Researcher: Here is the starting design, a 63-residue minibinder against the DNA polymerase III sliding clamp.

Target: MRTHRAGQKRLEISVRKSTTATPRKSPAKRAPRRAAAKKSVDTIAVASTELERAIARVKAFACTDESLPAINAVALQLRNRILTLVATDRFTLGANIIHPVFLEDDMSLPDDFEVVIRLVELPILLGALKRCNSKALNRVELQIADGQVIVDGVRIGDASLSGKYPKWRQIIENAEREATAAPEFGEVAMNPAYLRRFAAIKPRPVMRVSTPSKPVIATSDDFVGVLMPVRMTGSRADVLSQLGISVAQDKTAGAA

Starting binder: MEDMTYKEYVEKYKEDVEEEVEEDGKDIDDLTNNQISNYIFIEWGDAWWEFASQYAYLDEEEE

Predicted starting complex, target first:
């Protein structure tokens, strides 16, 4: 199927085939488990209510199709000292930062990790968080163990999925790099059901629209989301014209 | 229209994820199109999102 250029040039360019065959195993973020110079920390503490809120926000973005196990889940990731909960269904994405709680001067964190928590496990995690919150001062310790997290004695996460979560940060980084700062006449078509997934995000997210074919990036306090636009079809001027409303392009190039 | 169908998208990139599927102990010929495209999404999310912007509308008709 080498060169049938049925005008599909942009699809050929958008696929980075030269990089696909190789890196599956190398990027697993758990490989460099060097002993920290000081200690082998395997716990991270967070506010129980902050984690509960992150789950409630992010879960709406998760895929509900159990045949796609890596994204039929939320992922808890520590990377470069930033703890994040993320979910995606390939059409939208939501990620929420969770702030570690430190005791006094001890700012130690585990090595970078990823725990993929299947949606079916979330009620168990939420139950554990409620028990911790009712016993103590809004604090939970998360013990990280080989692709799983232990909370209040309960082990959560699918270790076989650790390291197999989509490279979602790269998607956002690429979109931000290519974004136009302020399109003067930008229009984007959206599936309204995707917008509804953002309803729980407070403060209201700022939705950045760059071009009609690039992802819409949503931001709020501790939150970043992605919404895939849909293609615009037809001419929106048709309905305005039928209503007798003049638009910025009154000189209609004459439909010949 | 020069848009690629979902089946054509999956077939075009199917071989690019064959190693990942085999590392998971699966046979790619037993996978659904959604499963194969998810392997593509994991590695090349940008390609999926460029294609899927048109497809998001098509999926709504299967309800």

How does it sit?

Modeller: Mainly on its second and third helices. In helix 2, Phe41 rests against the target's Thr88, Arg90, Pro166 and Ile171. In helix 3, Trp48 lies on the target's Arg90 and Phe91, while Trp49 reaches Pro215, Val226 and Met228. The binder's Asp3, Asp24 and Glu43 form salt bridges with the clamp's Arg231, Lys164 and Lys167, respectively. Every structure and binding effect here is computed, not measured. Each mutant is compared with the reference, the best design so far.

Researcher: Does D59E improve the predicted fit?

Modeller: No, modelled binding is unchanged. Asp59, in the binder's tail, has no lasting contact. The longer glutamate hydrogen-bonds to the target's Tyr194, and the pose moves so that binder Ser53 bonds to the backbone of target Ser213. These bring no clear benefit.

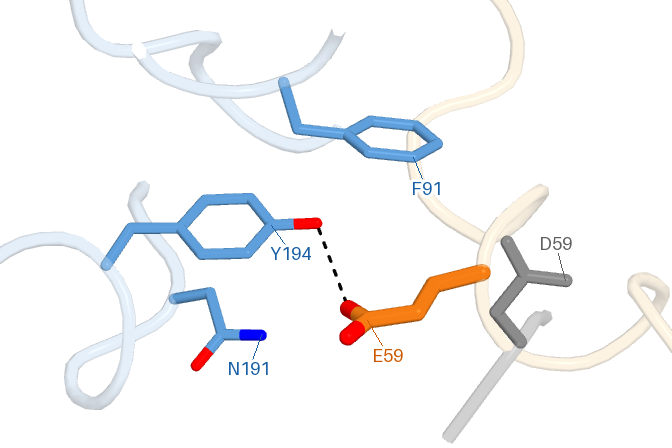
D59E near the target's Phe91, Asn191 and Tyr194, with the old side chain gray, the new one orange and target residues blue. The close-ups each come from a single predicted structure, whose polar contacts are dashed; the text follows the consensus of the predictions, so the two can differ.

Researcher: Would you expect W48Q to bind more strongly or more weakly?

Modeller: More weakly, by prediction. Trp48 hydrogen-bonds to the backbone of the target's Arg90 and packs against that residue and Phe91. Glutamine probably cannot replace the broad ring, but the mutant's placement is too uncertain to describe its contacts.

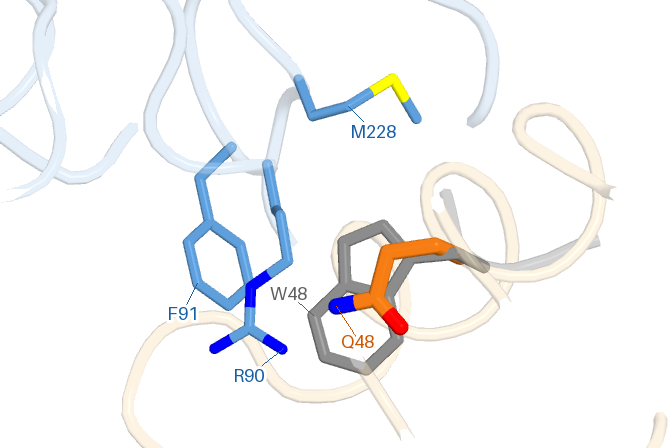
W48Q with the target's Arg90, Phe91 and Met228.

Researcher: Does E2Q cost predicted affinity?

Modeller: No, it is kept. Neither side chain at this loop position holds on to the target, though the pose adjusts and the bond from binder Ser53 to target Ser213 appears again.

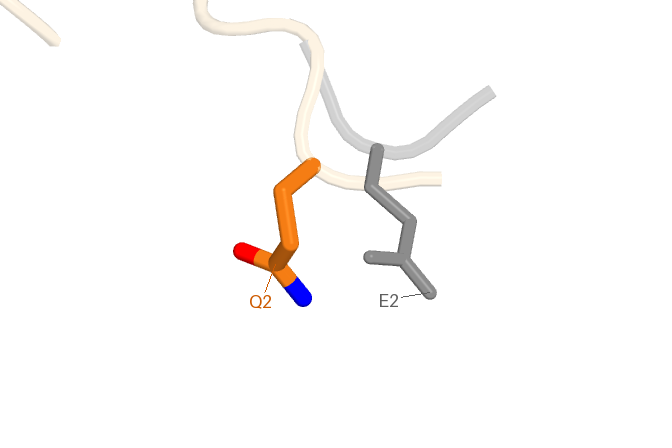
E2Q, with the old binder laid onto the new pose and no target residue close enough to draw.

Researcher: Is N38V modelled as a better match?

Modeller: Yes, predicted binding improves. Asn38 in helix 2 lies against the target's Leu68 and Ile71. Valine keeps both and adds Arg90, while a change of pose brings binder Asn34 onto Leu68. A nonpolar side chain probably suits this greasy patch better than an amide. N38V enters the reference.

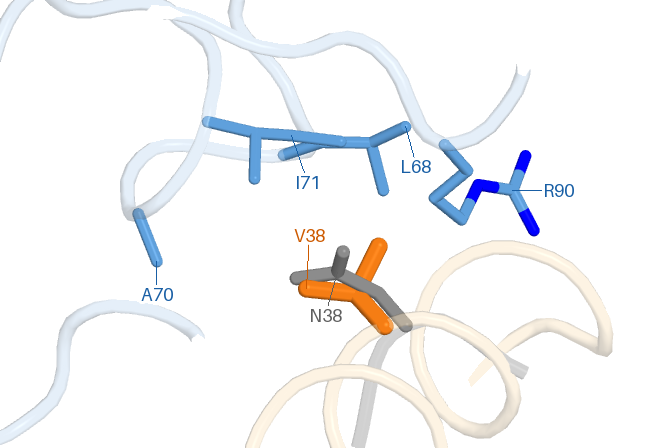
N38V among the target's Leu68, Ala70, Ile71 and Arg90.

Researcher: Stronger or weaker with D46N?

Modeller: Neither; the prediction is comparable. Asp46 in helix 3 hydrogen-bonds to the target's Asn174. Asparagine loses the bond but still rests there, which seems to suffice.

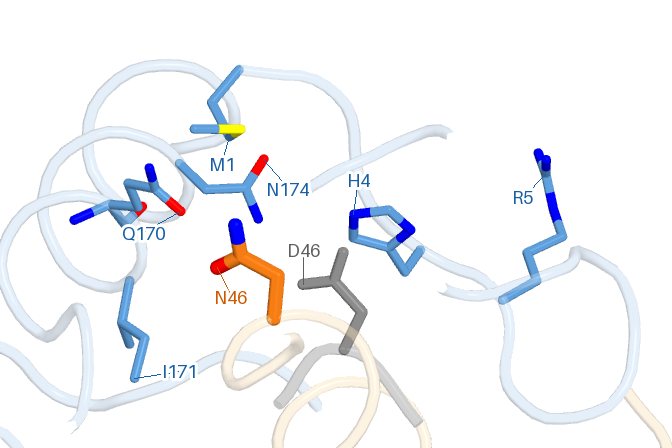
D46N with nearby target residues, including Gln170, Ile171 and Asn174.

Researcher: Do we lose affinity with W44H?

Modeller: No, it is predicted to hold. Position 44 links helices 2 and 3, and neither ring engages the target consistently.

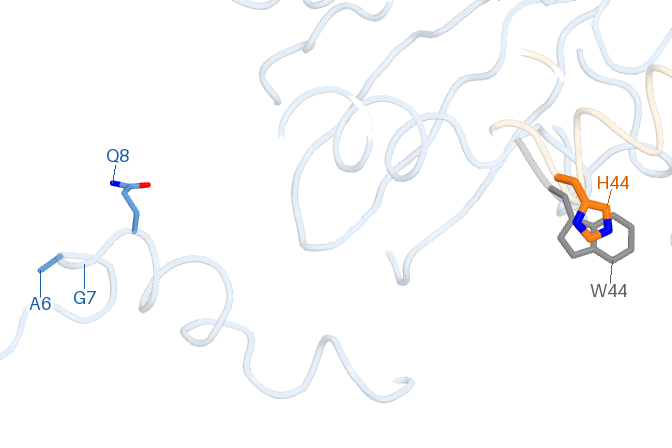
W44H near the target's Ala6, Gly7 and Gln8.

Researcher: Does E62L improve complementarity?

Modeller: Yes, computed binding improves. Glu62 in the tail has no stable partner, whereas leucine settles on the target's Phe91, plausibly shielding a nonpolar surface. Binder Ile42 also gains a backbone-to-backbone hydrogen bond with target Lys167. E62L is carried forward.

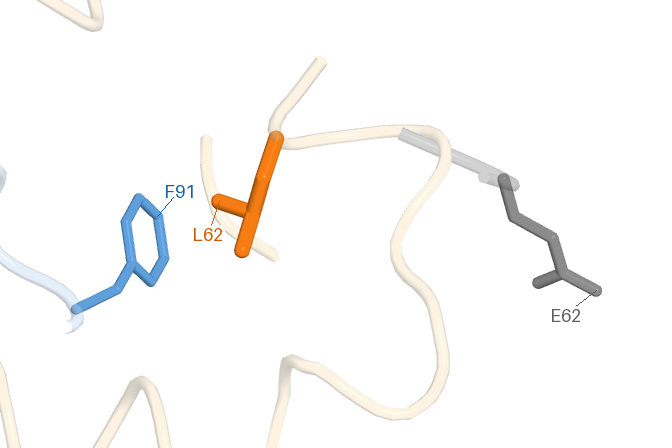
E62L beside the target's Phe91, with the old binder laid onto the new pose.

Researcher: On this reference, is D59E stronger or weaker?

Modeller: Neither, in the model. Asp59 now grazes the target's Asn191, and glutamate instead forms a salt bridge with Arg197. Binder Ala56 also meets target Arg231. The contacts do not explain why nothing is gained.

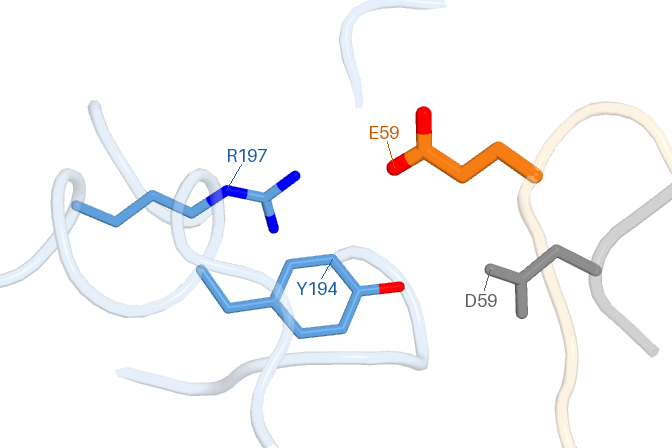
D59E with the target's Tyr194 and Arg197, the old binder laid onto the new pose.

Researcher: Do we give up affinity with D46H+W48M+Q54D?

Modeller: Yes, predicted affinity falls. In helix 3, His46 lets go of the target's Asn174, and Asp54 loses a faint touch on Arg231. Met48 still meets Arg90, but without the backbone bond or the Phe91 contact. Binder Ile42 and Glu43 lose their bonds to Lys167, and binder Glu50 nears the like-charged target Glu178. Losing tryptophan is a plausible cause, but these swaps cannot be separated.

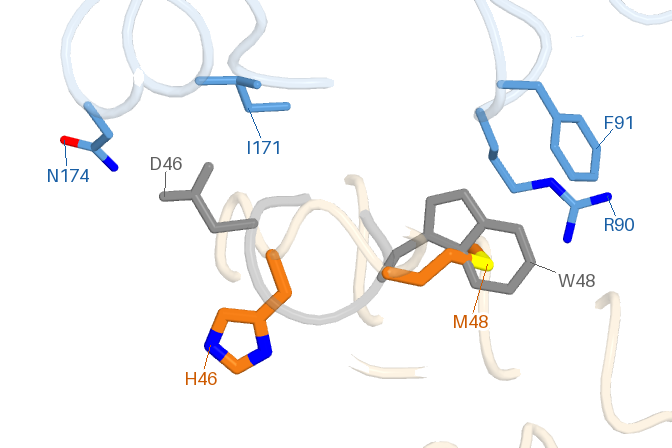
D46H+W48M with the target's Arg90, Phe91, Ile171 and Asn174.

Researcher: Does S37G improve the fit?

Modeller: No, modelled binding worsens. Ser37 in helix 2 hydrogen-bonds to the target's Arg90, which glycine hardly reaches. As the pose shifts, binder Asn34 leaves Leu68 and bonds to Arg90, apparently without compensating. Glycine may also loosen the helix.

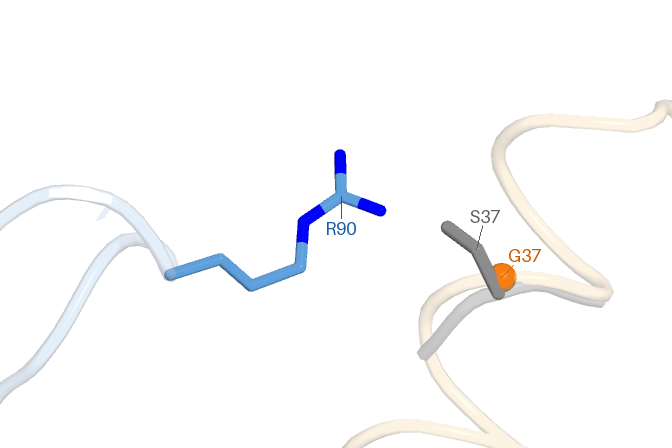
S37G beside the target's Arg90, with the old binder laid onto the new pose.

Researcher: Would you call V38S stronger or weaker?

Modeller: Weaker, as predicted here. Serine keeps only the target's Leu68, giving up Ile71 and Arg90. Binder Asn34 slips off Leu68, and the bonds from Gln35 and Ile42 to the target's backbone disappear. Serine is probably too small and polar for this patch.

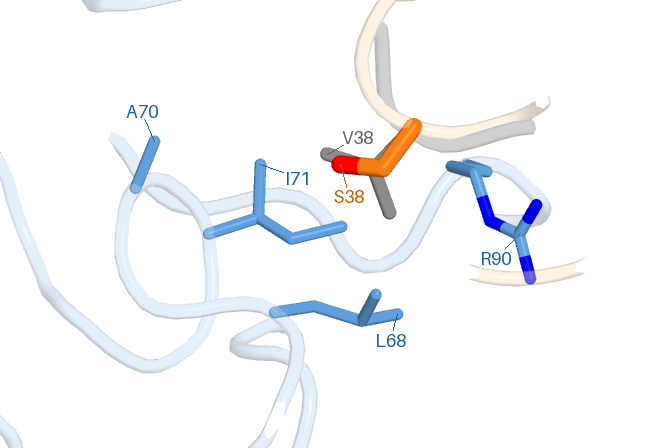
V38S among the target's Leu68, Ala70, Ile71 and Arg90.

Researcher: Is affinity lost with F41L+D46F+Q54K?

Modeller: Yes, computed affinity drops. Leu41 retains the target's Arg90 and Pro166 but misses Thr88 and Ile171, which the phenyl ring reaches. Phe46 and Lys54 find no regular partner. Binder Asn34 and Ile42 pick up Arg90 and Lys164, respectively, but the bonds to Lys167 go. No single swap can be blamed.

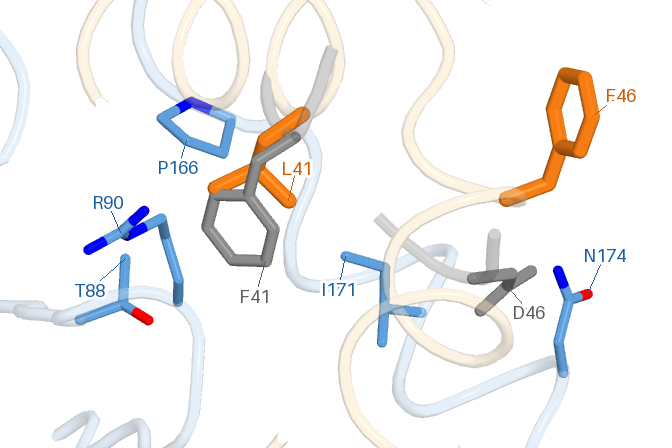
F41L+D46F with the target's Thr88, Arg90, Pro166, Ile171 and Asn174.

Researcher: Does S37A+F41L+A52K match the surface better?

Modeller: No, predicted binding worsens. Ala37 lacks the hydroxyl that bonds to the target's Arg90, and Leu41 again covers less. Lys52 in helix 3 touches target Met228, as alanine does. The pose moves and binder Glu43 loses its salt bridge. The helix 2 swaps look the likelier causes, though neither is isolated.

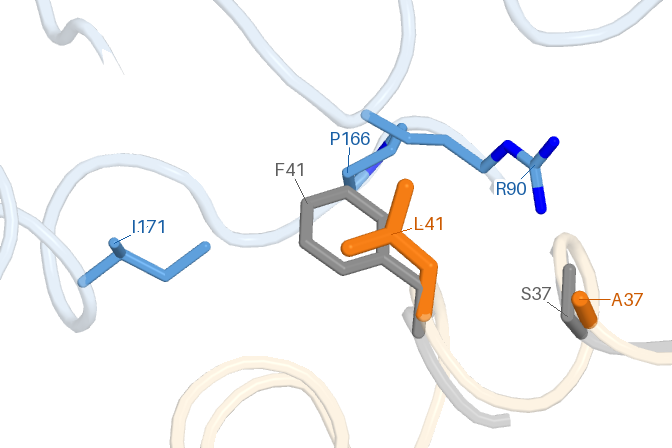
F41L+S37A with the target's Arg90, Pro166 and Ile171, the old binder laid onto the new pose.

Researcher: Stronger or weaker with D3M+Q35E+F41M?

Modeller: The prediction is weaker. Met3 cannot keep the salt bridge to the target's Arg231. Glu35 stays on Leu68 but loses the bond to the Ser67 backbone, perhaps because it lacks glutamine's hydrogen donor. Met41, like leucine, misses Thr88 and Ile171. The pose shifts and the bonds to Lys167 break, so several losses may contribute.

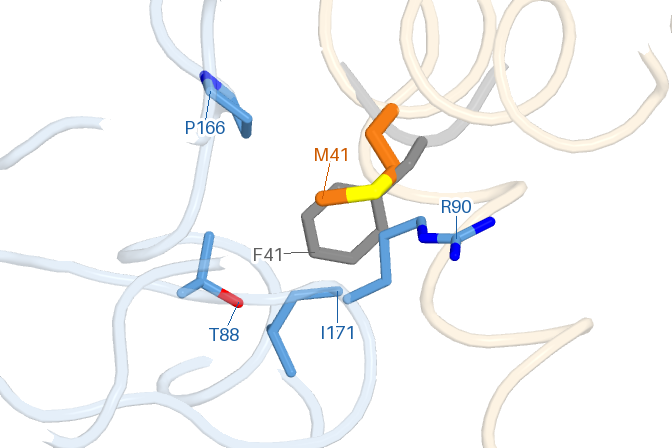
F41M with the target's Thr88, Arg90, Pro166 and Ile171.

Researcher: Does W49V sacrifice affinity?

Modeller: No, modelled affinity is kept. In the reference, Trp49 spans the target's Phe91, Ile171, Pro215, Val226 and Met228. Valine, in an altered pose, keeps just Ile171 and Pro215. A modest nonpolar side chain appears sufficient here.

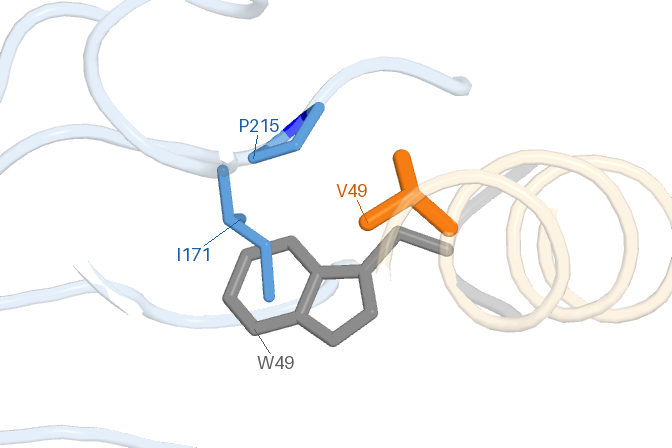
W49V with the target's Ile171 and Pro215, the old binder laid onto the new pose.

Researcher: Does G45P improve complementarity?

Modeller: No, predicted binding stays level. Gly45, at the start of helix 3 where proline is usually tolerated, only brushes the target's Ile171. The proline ring packs against Lys167 and Ile171, but binder Asp46 stops packing on Asn174, possibly offsetting that.

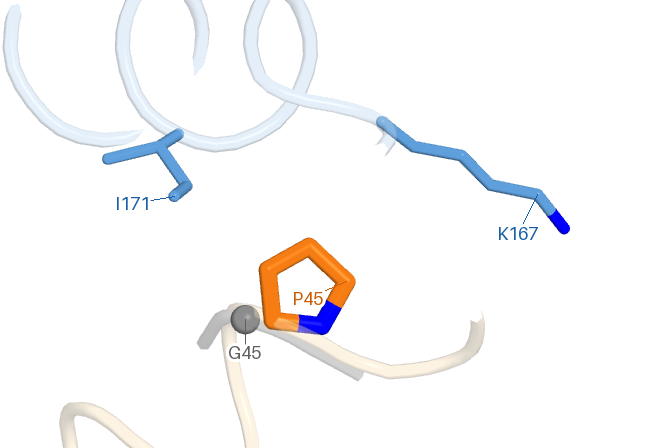
G45P with the target's Lys167 and Ile171.

Researcher: And is G45P+D46N+W49L stronger or weaker?

Modeller: Stronger in the prediction, and it becomes the reference. Pro45 again meets the target's Lys167 and Ile171. Asn46 rests on Asn174 and moves its hydrogen bond to the backbone of Gln170, something an amide donor allows. Leu49 keeps Ile171 and Met228 from tryptophan's wider footprint, and binder Ala56 reaches target Arg231. G45P and D46N each make little difference alone, and W49L is untested alone, so the credit stays with the combination.

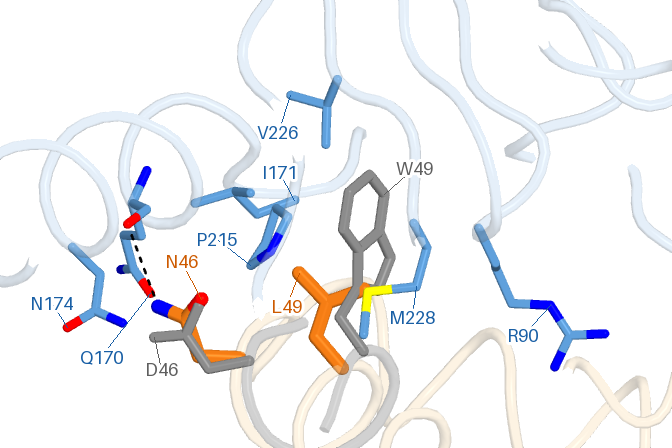
W49L+D46N with target residues including Gln170, Ile171, Asn174 and Met228.

Researcher: Do we lose affinity with L58I?

Modeller: No, predicted affinity holds. The pose shifts, but neither side chain at this tail position stays in contact with the target.

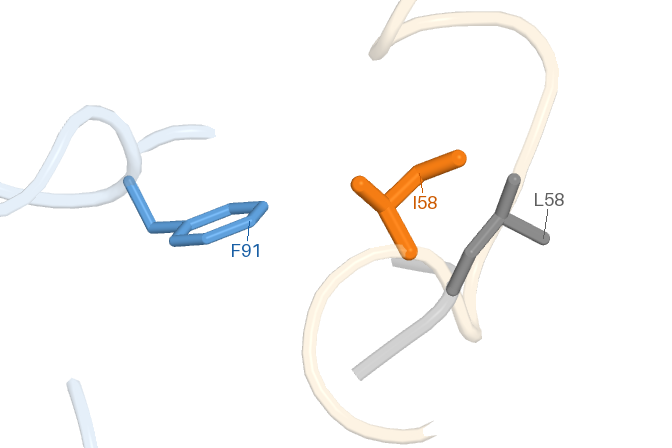
L58I near the target's Phe91.

Researcher: Which design is best overall?

Modeller: The one carrying N38V+G45P+D46N+W49L+E62L. It is predicted to bind far better than the start, with a confidently modelled interface.

Final binder: MEDMTYKEYVEKYKEDVEEEVEEDGKDIDDLTNNQISVYIFIEWPNAWLEFASQYAYLDEELE

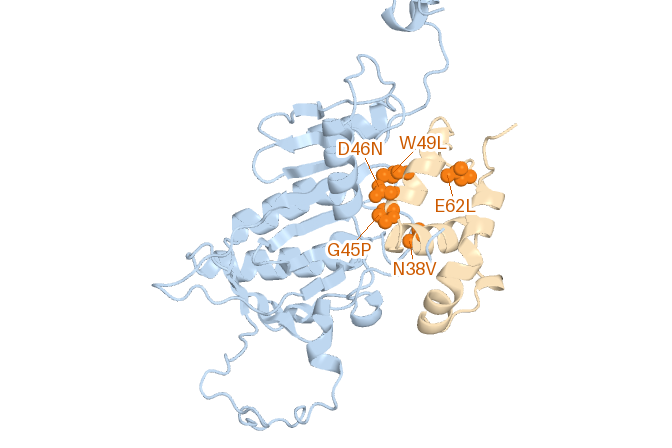
The final complex, with the target pale blue, the binder pale orange and side chains that differ from the start as orange spheres.

Researcher: What does this target want from a binder?

Modeller: The predictions favor nonpolar packing supported by well-placed hydrogen bonds. Around the target's Arg90 and Phe91, that means tryptophan at binder position 48, serine at 37 and leucine at 62. Valine at 38 suits the target's Leu68 and Ile71. Phenylalanine at 41 spans the target's Thr88, Pro166 and Ile171, although the evidence against replacing it comes only from combined swaps. Near the target's Lys167 to Asn174, they favor binder Pro45, Asn46 and Leu49 together, and position 49 need not be aromatic.

They argue against small polar residues at 38, glycine at 37 and giving up the ring at 48. Several weaker predictions also lose the bonds from binder Ile42 and Glu43 to target Lys167, so those look worth preserving. Conservative swaps at 2, 58 and 59, or histidine at 44, offer little predicted benefit, even where a new polar contact forms.